The target was a DUF3575 domain-containing protein. Its site lay mainly on β-strands, with adjoining loops and a short helical segment, and mixed aromatic and aliphatic side chains with polar ones.

Target sequence: MKKVFLIFICTYITNLAYAQEQSGLIVRTNILNLVAKRPSISVEKTFSNIYGLELSYSSGEFRHTFSRDYYEYEGFLLRAKKYLVLIEKREANAFYGLYVGSLQKTIQNQGRSGEGFFDTSTATRDFTANSVRFGGNFGVMFIPAKHLTLEALTGFGYGKYFNMKSNPIYSAPPKGYVDFQLWLSVGYYF

Starting sequence of the 63-residue minibinder: MDIEILFKIAEILLDIQEKVVVKTLKKKGNKKLAKKVTKIMKIMKKLLRIAMKNSKENGGIQF

Predicted structure:
Amino acid sequence: MKKVFLIFICTYITNLAYAQEQSGLIVRTNILNLVAKRPSISVEKTFSNIYGLELSYSSGEFRHTFSRDYYEYEGFLLRAKKYLVLIEKREANAFYGLYVGSLQKTIQNQGRSGEGFFDTSTATRDFTANSVRFGGNFGVMFIPAKHLTLEALTGFGYGKYFNMKSNPIYSAPPKGYVDFQLWLSVGYYF
Amino acid sequence: MDIEILFKIAEILLDIQEKVVVKTLKKKGNKKLAKKVTKIMKIMKKLLRIAMKNSKENGGIQF
Repeated sequence: MKKVFLIFICTYITNLAYAQEQSGLIVRTNILNLVAKRPSISVEKTFSNIYGLELSYSSGEFRHTFSRDYYEYEGFLLRAKKYLVLIEKREANAFYGLYVGSLQKTIQNQGRSGEGFFDTSTATRDFTANSVRFGGNFGVMFIPAKHLTLEALTGFGYGKYFNMKSNPIYSAPPKGYVDFQLWLSVGYYF
Repeated sequence: MDIEILFKIAEILLDIQEKVVVKTLKKKGNKKLAKKVTKIMKIMKKLLRIAMKNSKENGGIQF
């Protein structure tokens, strides 16, 4: 795993140097992370004004005051984007892409009975695990000023848990999850 | 923050993303792809509902 990651990073760096003639650099933060009380940062290099490669770090924490439910996450993600048209300032720059990443999670969740026609009961959870995740995403980037970017991105995929550390008193922990991402990011376009 | 509010925001973002993508494709003369995007976005909204249920159980949402 580490050797594959290193090869990918080296390839990324080499491609950045080769594609410098028609490239841009964007550093972003997801403003939704303000409610998660933890930092996020993303760095994207664009190529030929139509492709982008992004490396992101995210963490977050959600604690419910009255239910003792707790969710914490931290991880990295690599995202490849293709803009539907050449990136233009003061235009909506729609894109789609694929991502792969890692995410460590801690989940403490009290079990609840399902209600309603399509609801199901939830199991009590108390575990910490690493995961690998991958999927696809859609988004729109807008550049309203010379150096300002705004991005809205939604992603869906799957994550698989490993190195699970769980409380054995509760139900069997899940093997994976449906991964969902929501990014509302503000950035600087160099 | 309430997970339901986050998923409502995500639903609005999906609607906006669909409109922007469809408008962009129509401006570039690719009406066939614009129709395919509309169909794909219907599936994506269904996946959003699945992700909401998964987030309550397995912590599937992150920023």

All structures and outcomes were computed, not measured, with each effect inferred by comparing predicted interfaces. Every variant was made from, and compared with, the best binder so far, termed the parent sequence. Mutations were carried forward only where stated.

The first variant combined M1→V and N58→I, in loops at opposite ends of the binder. Neither original residue had assignable contacts, because the starting design could not be placed reliably on the target. The ranking was essentially unchanged, and the binding mode remained undefined.

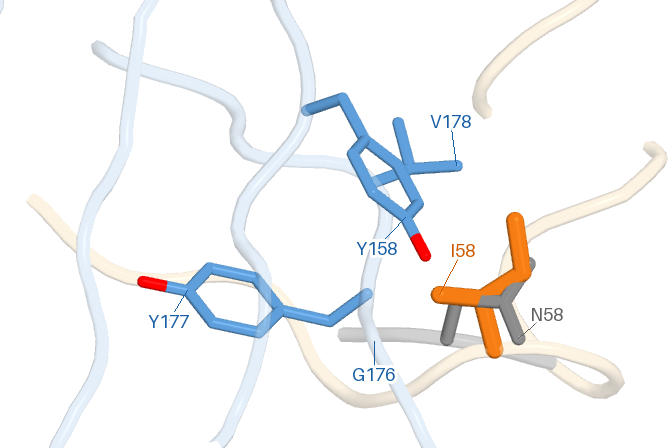
N58→I near target Y158, G176, Y177 and V178, with the old binder laid onto the new pose (old side chain gray, new orange, target residues blue). Dashes in these pictures mark polar contacts in a single prediction; some don't hold up in repeat predictions, and the text doesn't count them.

T24→I replaced a small polar residue of helix 1, also without a defined partner, with a hydrophobic one. The mutation was computed to be neutral. The binder still had no dependable position, so there were no contacts to interpret.

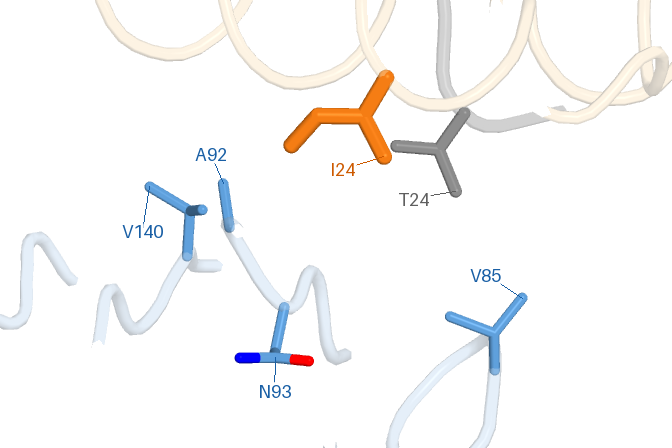
T24→I with target V85, A92, N93 and V140.

G59→P and F63→L altered the C-terminal loop, whose contacts were likewise unresolved. The pair was predicted to improve binding and entered the parent sequence. The binder now adopted a defined pose. P59 lay against target Y71 and I107, with a backbone hydrogen bond to K105, while L63 nestled among target L32, F62 and L182 and bonded through its backbone to S58 and Y73. Proline may have stiffened the tail, and leucine may have fitted better than an aromatic ring, but their contributions were not separated.

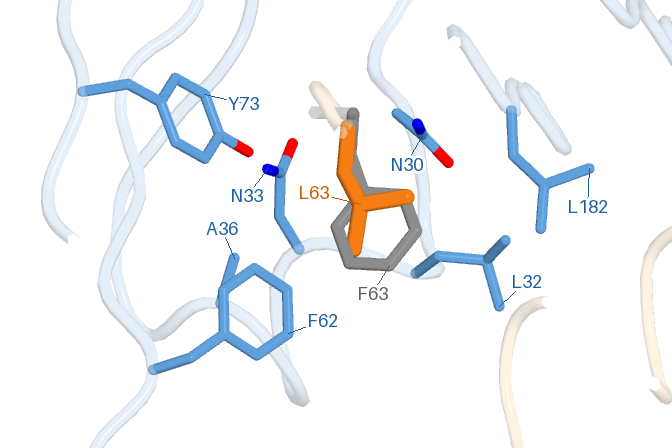
F63→L with target L32, N33, F62, Y73 and L182.

N58→F changed a loop residue that rested on target Y161 and hydrogen-bonded to it and to the G176 backbone. The variant ranked far lower and could no longer be placed reliably. A phenyl ring cannot make these bonds, which probably helped anchor the tail.

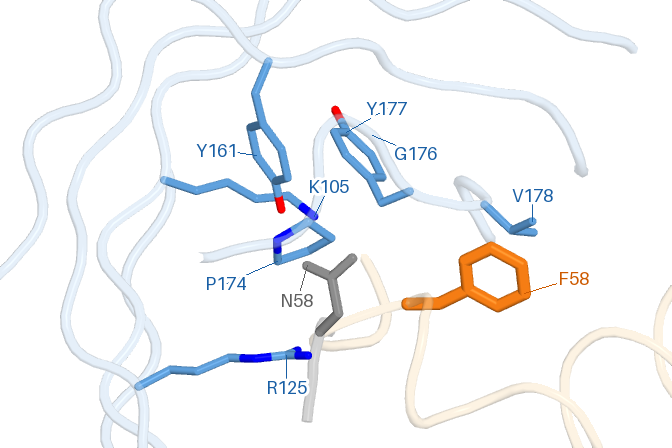
N58→F with target K105, Y161, G176 and Y177.

Q17→Y and M44→Y put a tyrosine in each helix. Q17 had touched target V140 and hydrogen-bonded to the A152 backbone, while M44 had covered target F138, T154 and F156. The combination was predicted to be severely damaging. No trustworthy pose remained, perhaps because one or both rings were too bulky for the space between helices and sheet.

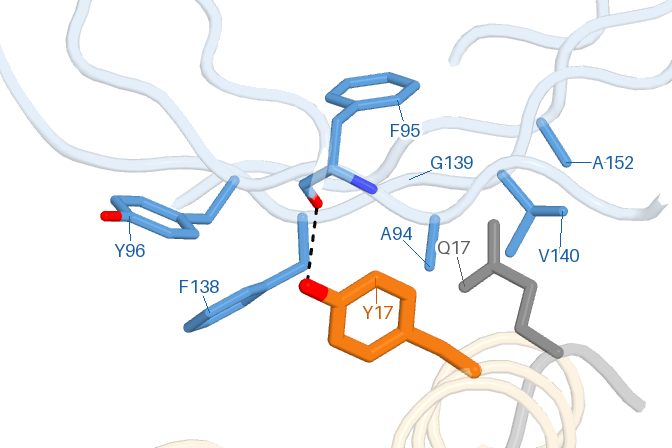
Q17→Y with target A94, F138, V140 and A152.

T24→Q was paired with Q62→H. T24 had only grazed target E91 and A92. Binder Q62 had hydrogen-bonded to target S58 and R133, contacted Y73, and paired its backbone with F180 and L182. This variant ranked far higher and became the parent sequence. The longer Q24 formed hydrogen bonds to target E91 and the A92 backbone, and binder K28 gained a salt bridge to that glutamate. H62 kept the backbone pairing, hydrogen-bonded to target Y71 and D179, and sat among Y71, Y73, L103 and Y177. Better reach at position 24 and a polar ring suited to a tyrosine-rich pocket could both have contributed.

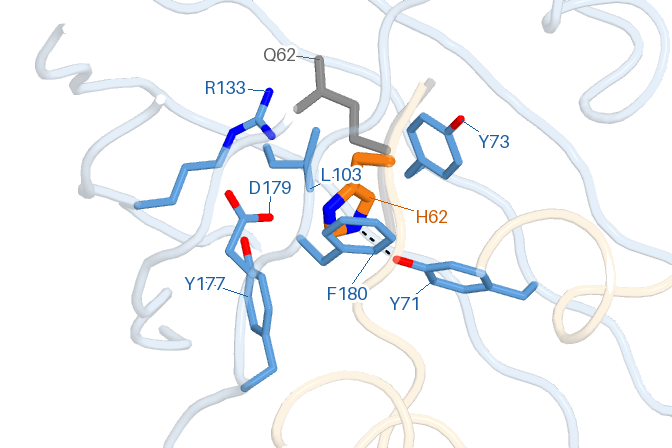
Q62→H with target Y71, Y73, L103, R133, Y177 and D179.

Q17→A and L48→Y changed the glutamine that engaged target V140 and A152, and a helix 2 leucine lying on target F156 and F180. Together they were computed to be strongly unfavorable. A17 scarcely reached V140, and Y48 retained only F180. Despite new contacts elsewhere, binder N58 lost its hydrogen bonds, suggesting that the disturbance extended to the tail.

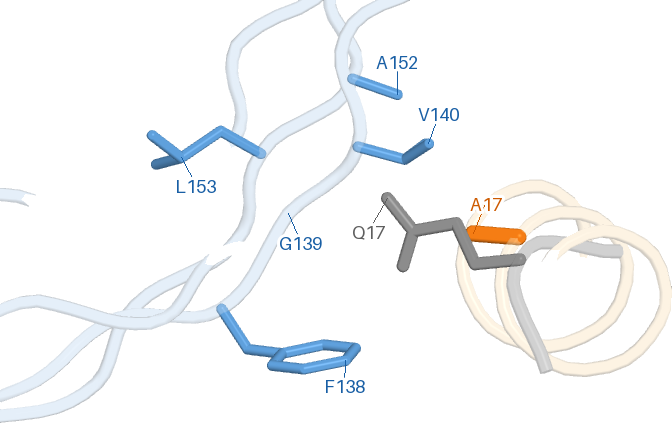
Q17→A with target F138, V140 and A152.

I40→W and I61→F enlarged isoleucines that contacted target F138 and F180, respectively. The variant was predicted to impair binding greatly. Both rings kept those partners, and F61 added target L182, but binder K28 lost its salt bridge to target E91. The added bulk may have shifted the binder at the expense of that distant pairing.

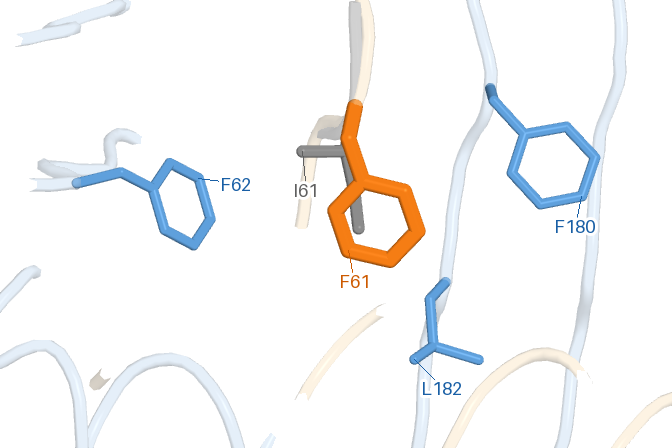
I61→F with target F62, F180 and L182.

In helix 2, M41→F replaced a methionine resting on target F138. This single mutation ranked far lower. F41 still met F138, but binder Q24 separated from target E91, and binder F7 from target F180. A rigid ring probably could not adapt to the surface as the flexible methionine had.

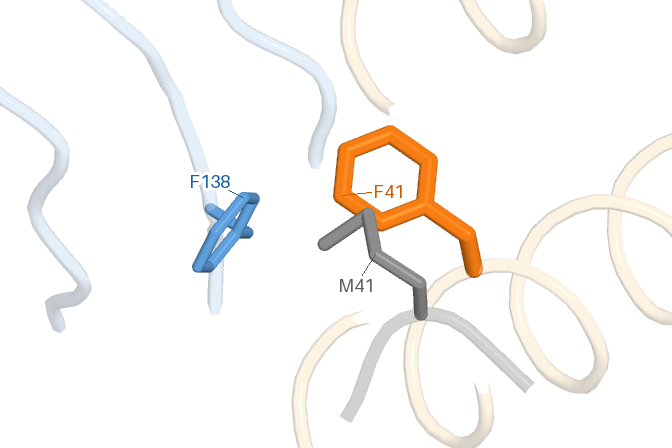
M41→F with target F138.

F7→R and L14→M affected helix 1 residues that lay against target F180 and T154, respectively. The pair was predicted to be highly damaging. M14 kept T154 and reached target F156, but R7 found no lasting partner, and binder Q24 again parted from target E91. Exchanging aromatic packing for a charge was a plausible cause, although it was not tested alone.

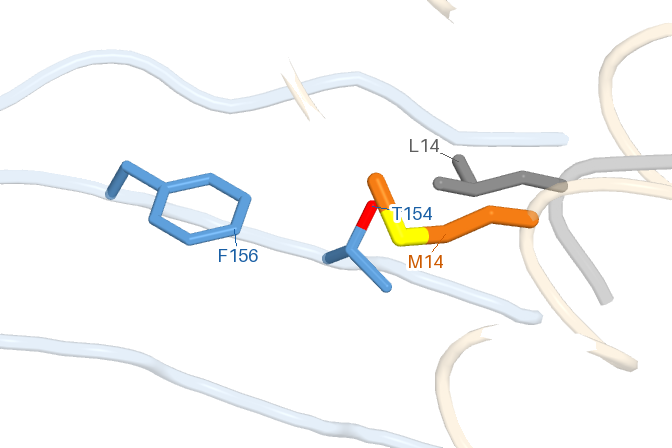
L14→M with target T154 and F156.

M1→L and A10→V modified the N-terminal contact with target V35 and a helix 1 alanine facing target F180 and L182. The result was computed to be very unfavorable, and the binding mode became uncertain. Branched valine may have been too large for a spot where the helix closely approached the sheet.

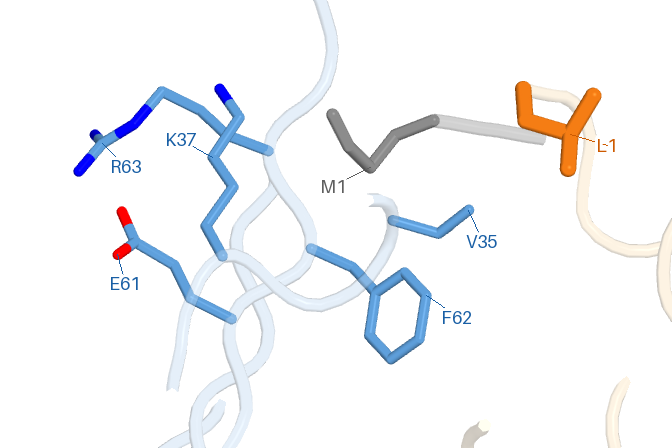
M1→L near target V35, K37 and F62, with the variant laid onto the earlier design's pose.

I9→R was combined with L63→I. I9 had merely brushed target L182, whereas L63 had engaged target L32, F62 and L182 and made backbone hydrogen bonds. The variant ranked far below the parent sequence. R9 made no persistent contact, and I63 kept only target F62. Branching nearer the backbone may have unseated the terminus, though the arginine could also have contributed.

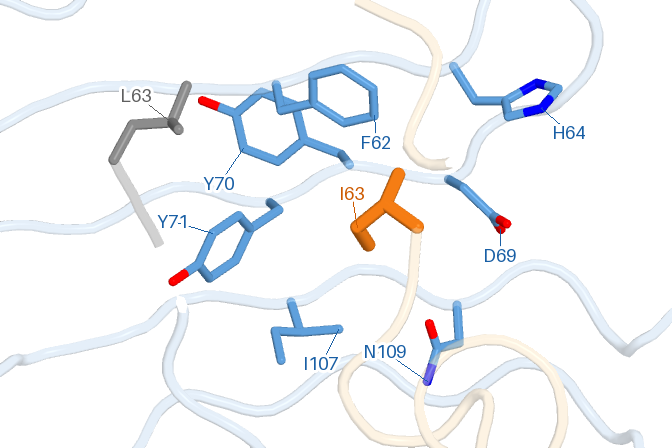
L63→I near target F62, H64 and Y71, with the old binder laid onto the new pose.

L13→V shortened a helix 1 residue in marginal contact with target A152, L182 and L184. It was predicted to be tolerated, with no clear gain. V13 settled against L182 and L184, and further contacts appeared elsewhere, so additional packing did not by itself raise the ranking.

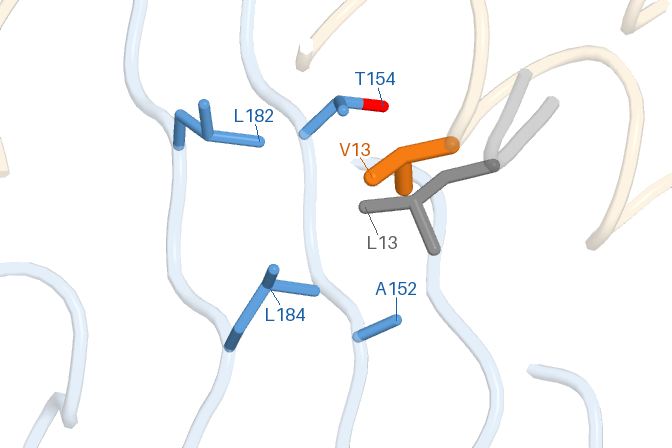
L13→V with target A152, T154, L182 and L184.

A10→V and M44→S enlarged the alanine facing target F180 and L182 and shortened the methionine spanning target F138, T154 and F156. They were predicted to impair binding severely, and no reliable pose was found. Crowding at position 10, lost hydrophobic cover at position 44, or both would fit this and the earlier variants at these positions.

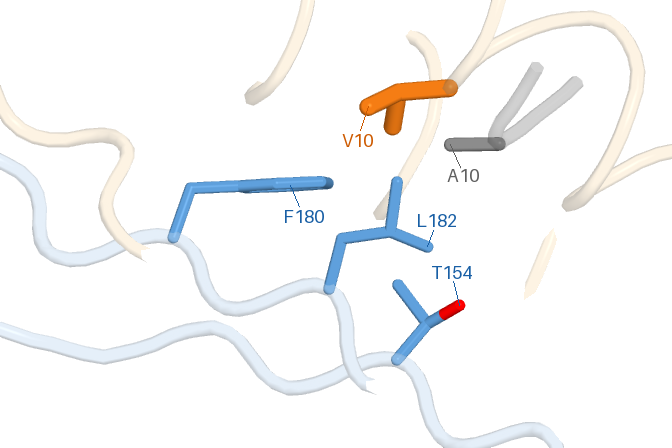
A10→V with target T154, F180 and L182.

Near the start of helix 1, I3→E introduced a charge where isoleucine had touched target F62. The mutation was computed to be favorable and was kept in the parent sequence. E3 still lay against F62, while binder P59 lost a backbone hydrogen bond to target Y71. These contacts did not explain the gain, although glutamate generally suits the first turn of a helix.

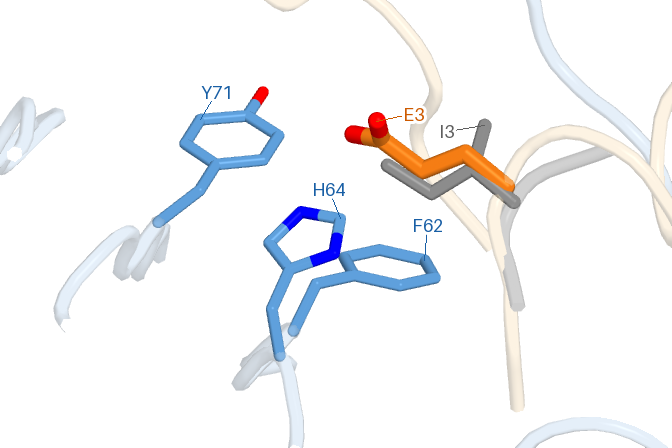
I3→E with target F62, H64 and Y71.

N58→D replaced the amide that hydrogen-bonded to target Y161 and the G176 backbone and now leaned on Y177. The variant ranked lower. D58 kept Y161 and Y177 and gained a salt bridge to target K105, but lost the G176 bond, probably because aspartate lacks a side-chain donor. Binder M44 and L48 also left target F156. The new charge pair apparently did not offset these losses.

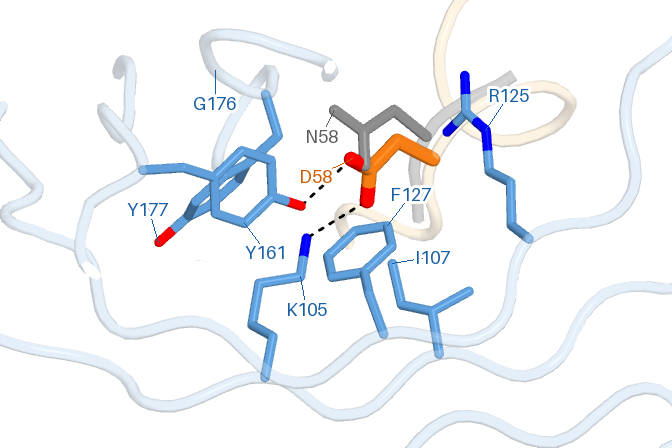
N58→D with target K105, Y161, G176 and Y177.

I9→L reshaped a helix 1 side chain that only skimmed target L182 and L184. Predicted binding was about the same. L9 packed against target L32 and L182 while binder L6 lost L182, which suggested an even exchange of contacts.

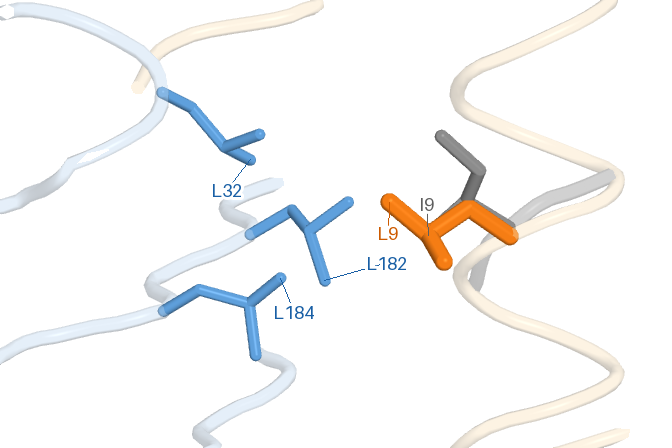
I9→L with target L32, L182 and L184.

L13→V and N58→D were then made together, where L13 had contacted target L184, and N58 target Y161, G176 and Y177. The variant ranked level with the parent sequence and was not adopted. V13 kept L184, and D58 again traded the G176 bond for a salt bridge to target K105. Valine may have offset the cost of aspartate, possibly through the contact gained between binder Q17 and target F138.

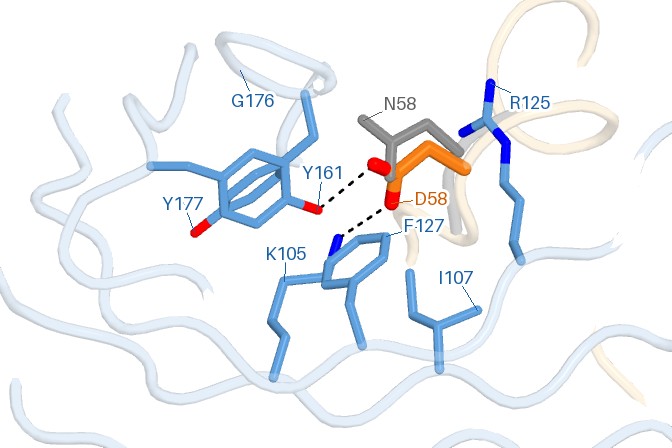
N58→D, made alongside L13→V, with target K105, Y161, G176 and Y177.

The best design carried I3→E, T24→Q, G59→P, Q62→H and F63→L. It ranked far above the starting design and had a confidently predicted interface.

Final sequence: MDEEILFKIAEILLDIQEKVVVKQLKKKGNKKLAKKVTKIMKIMKKLLRIAMKNSKENPGIHL

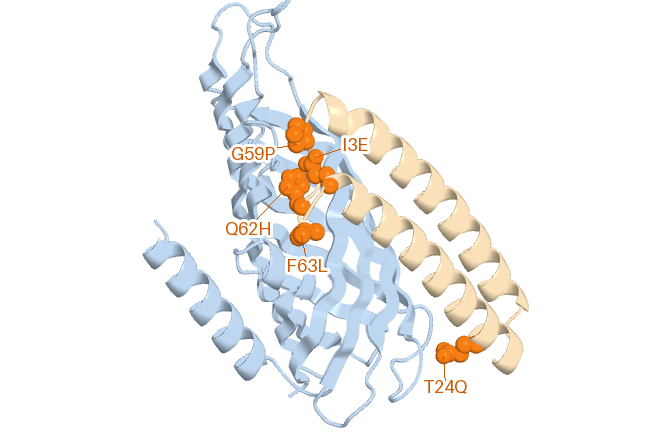
The final complex, with the target pale blue, the binder pale orange and side chains that differ from the start as orange spheres.

Overall, the predictions favored a binder whose tail paired with the backbone of target F180 and L182 through G60 and H62. The preferred tail had an amide at position 58, proline at 59, histidine in the tyrosine-rich pocket at 62 and leucine at 63, although the last three were each introduced alongside another mutation. On the helices, the predictions favored a closely fitted hydrophobic face: binder F7 and a small A10 over target F180, and I40, the flexible M41 and M44, and L48 across target F138 and F156. Long polar side chains completed the interface, with binder Q17 and Q24 reaching the target backbone and K28 pairing with target E88 and E91. Glutamate was preferred at position 3, and positions 9 and 13 accepted conservative aliphatic changes.

The changes to avoid, mostly inferred from paired mutations, were new aromatic rings at binder positions 17, 40, 41, 44, 48, 58 and 61, β-branching at 10 or 63, shortening at 17 or 44, and arginine at 7 or 9.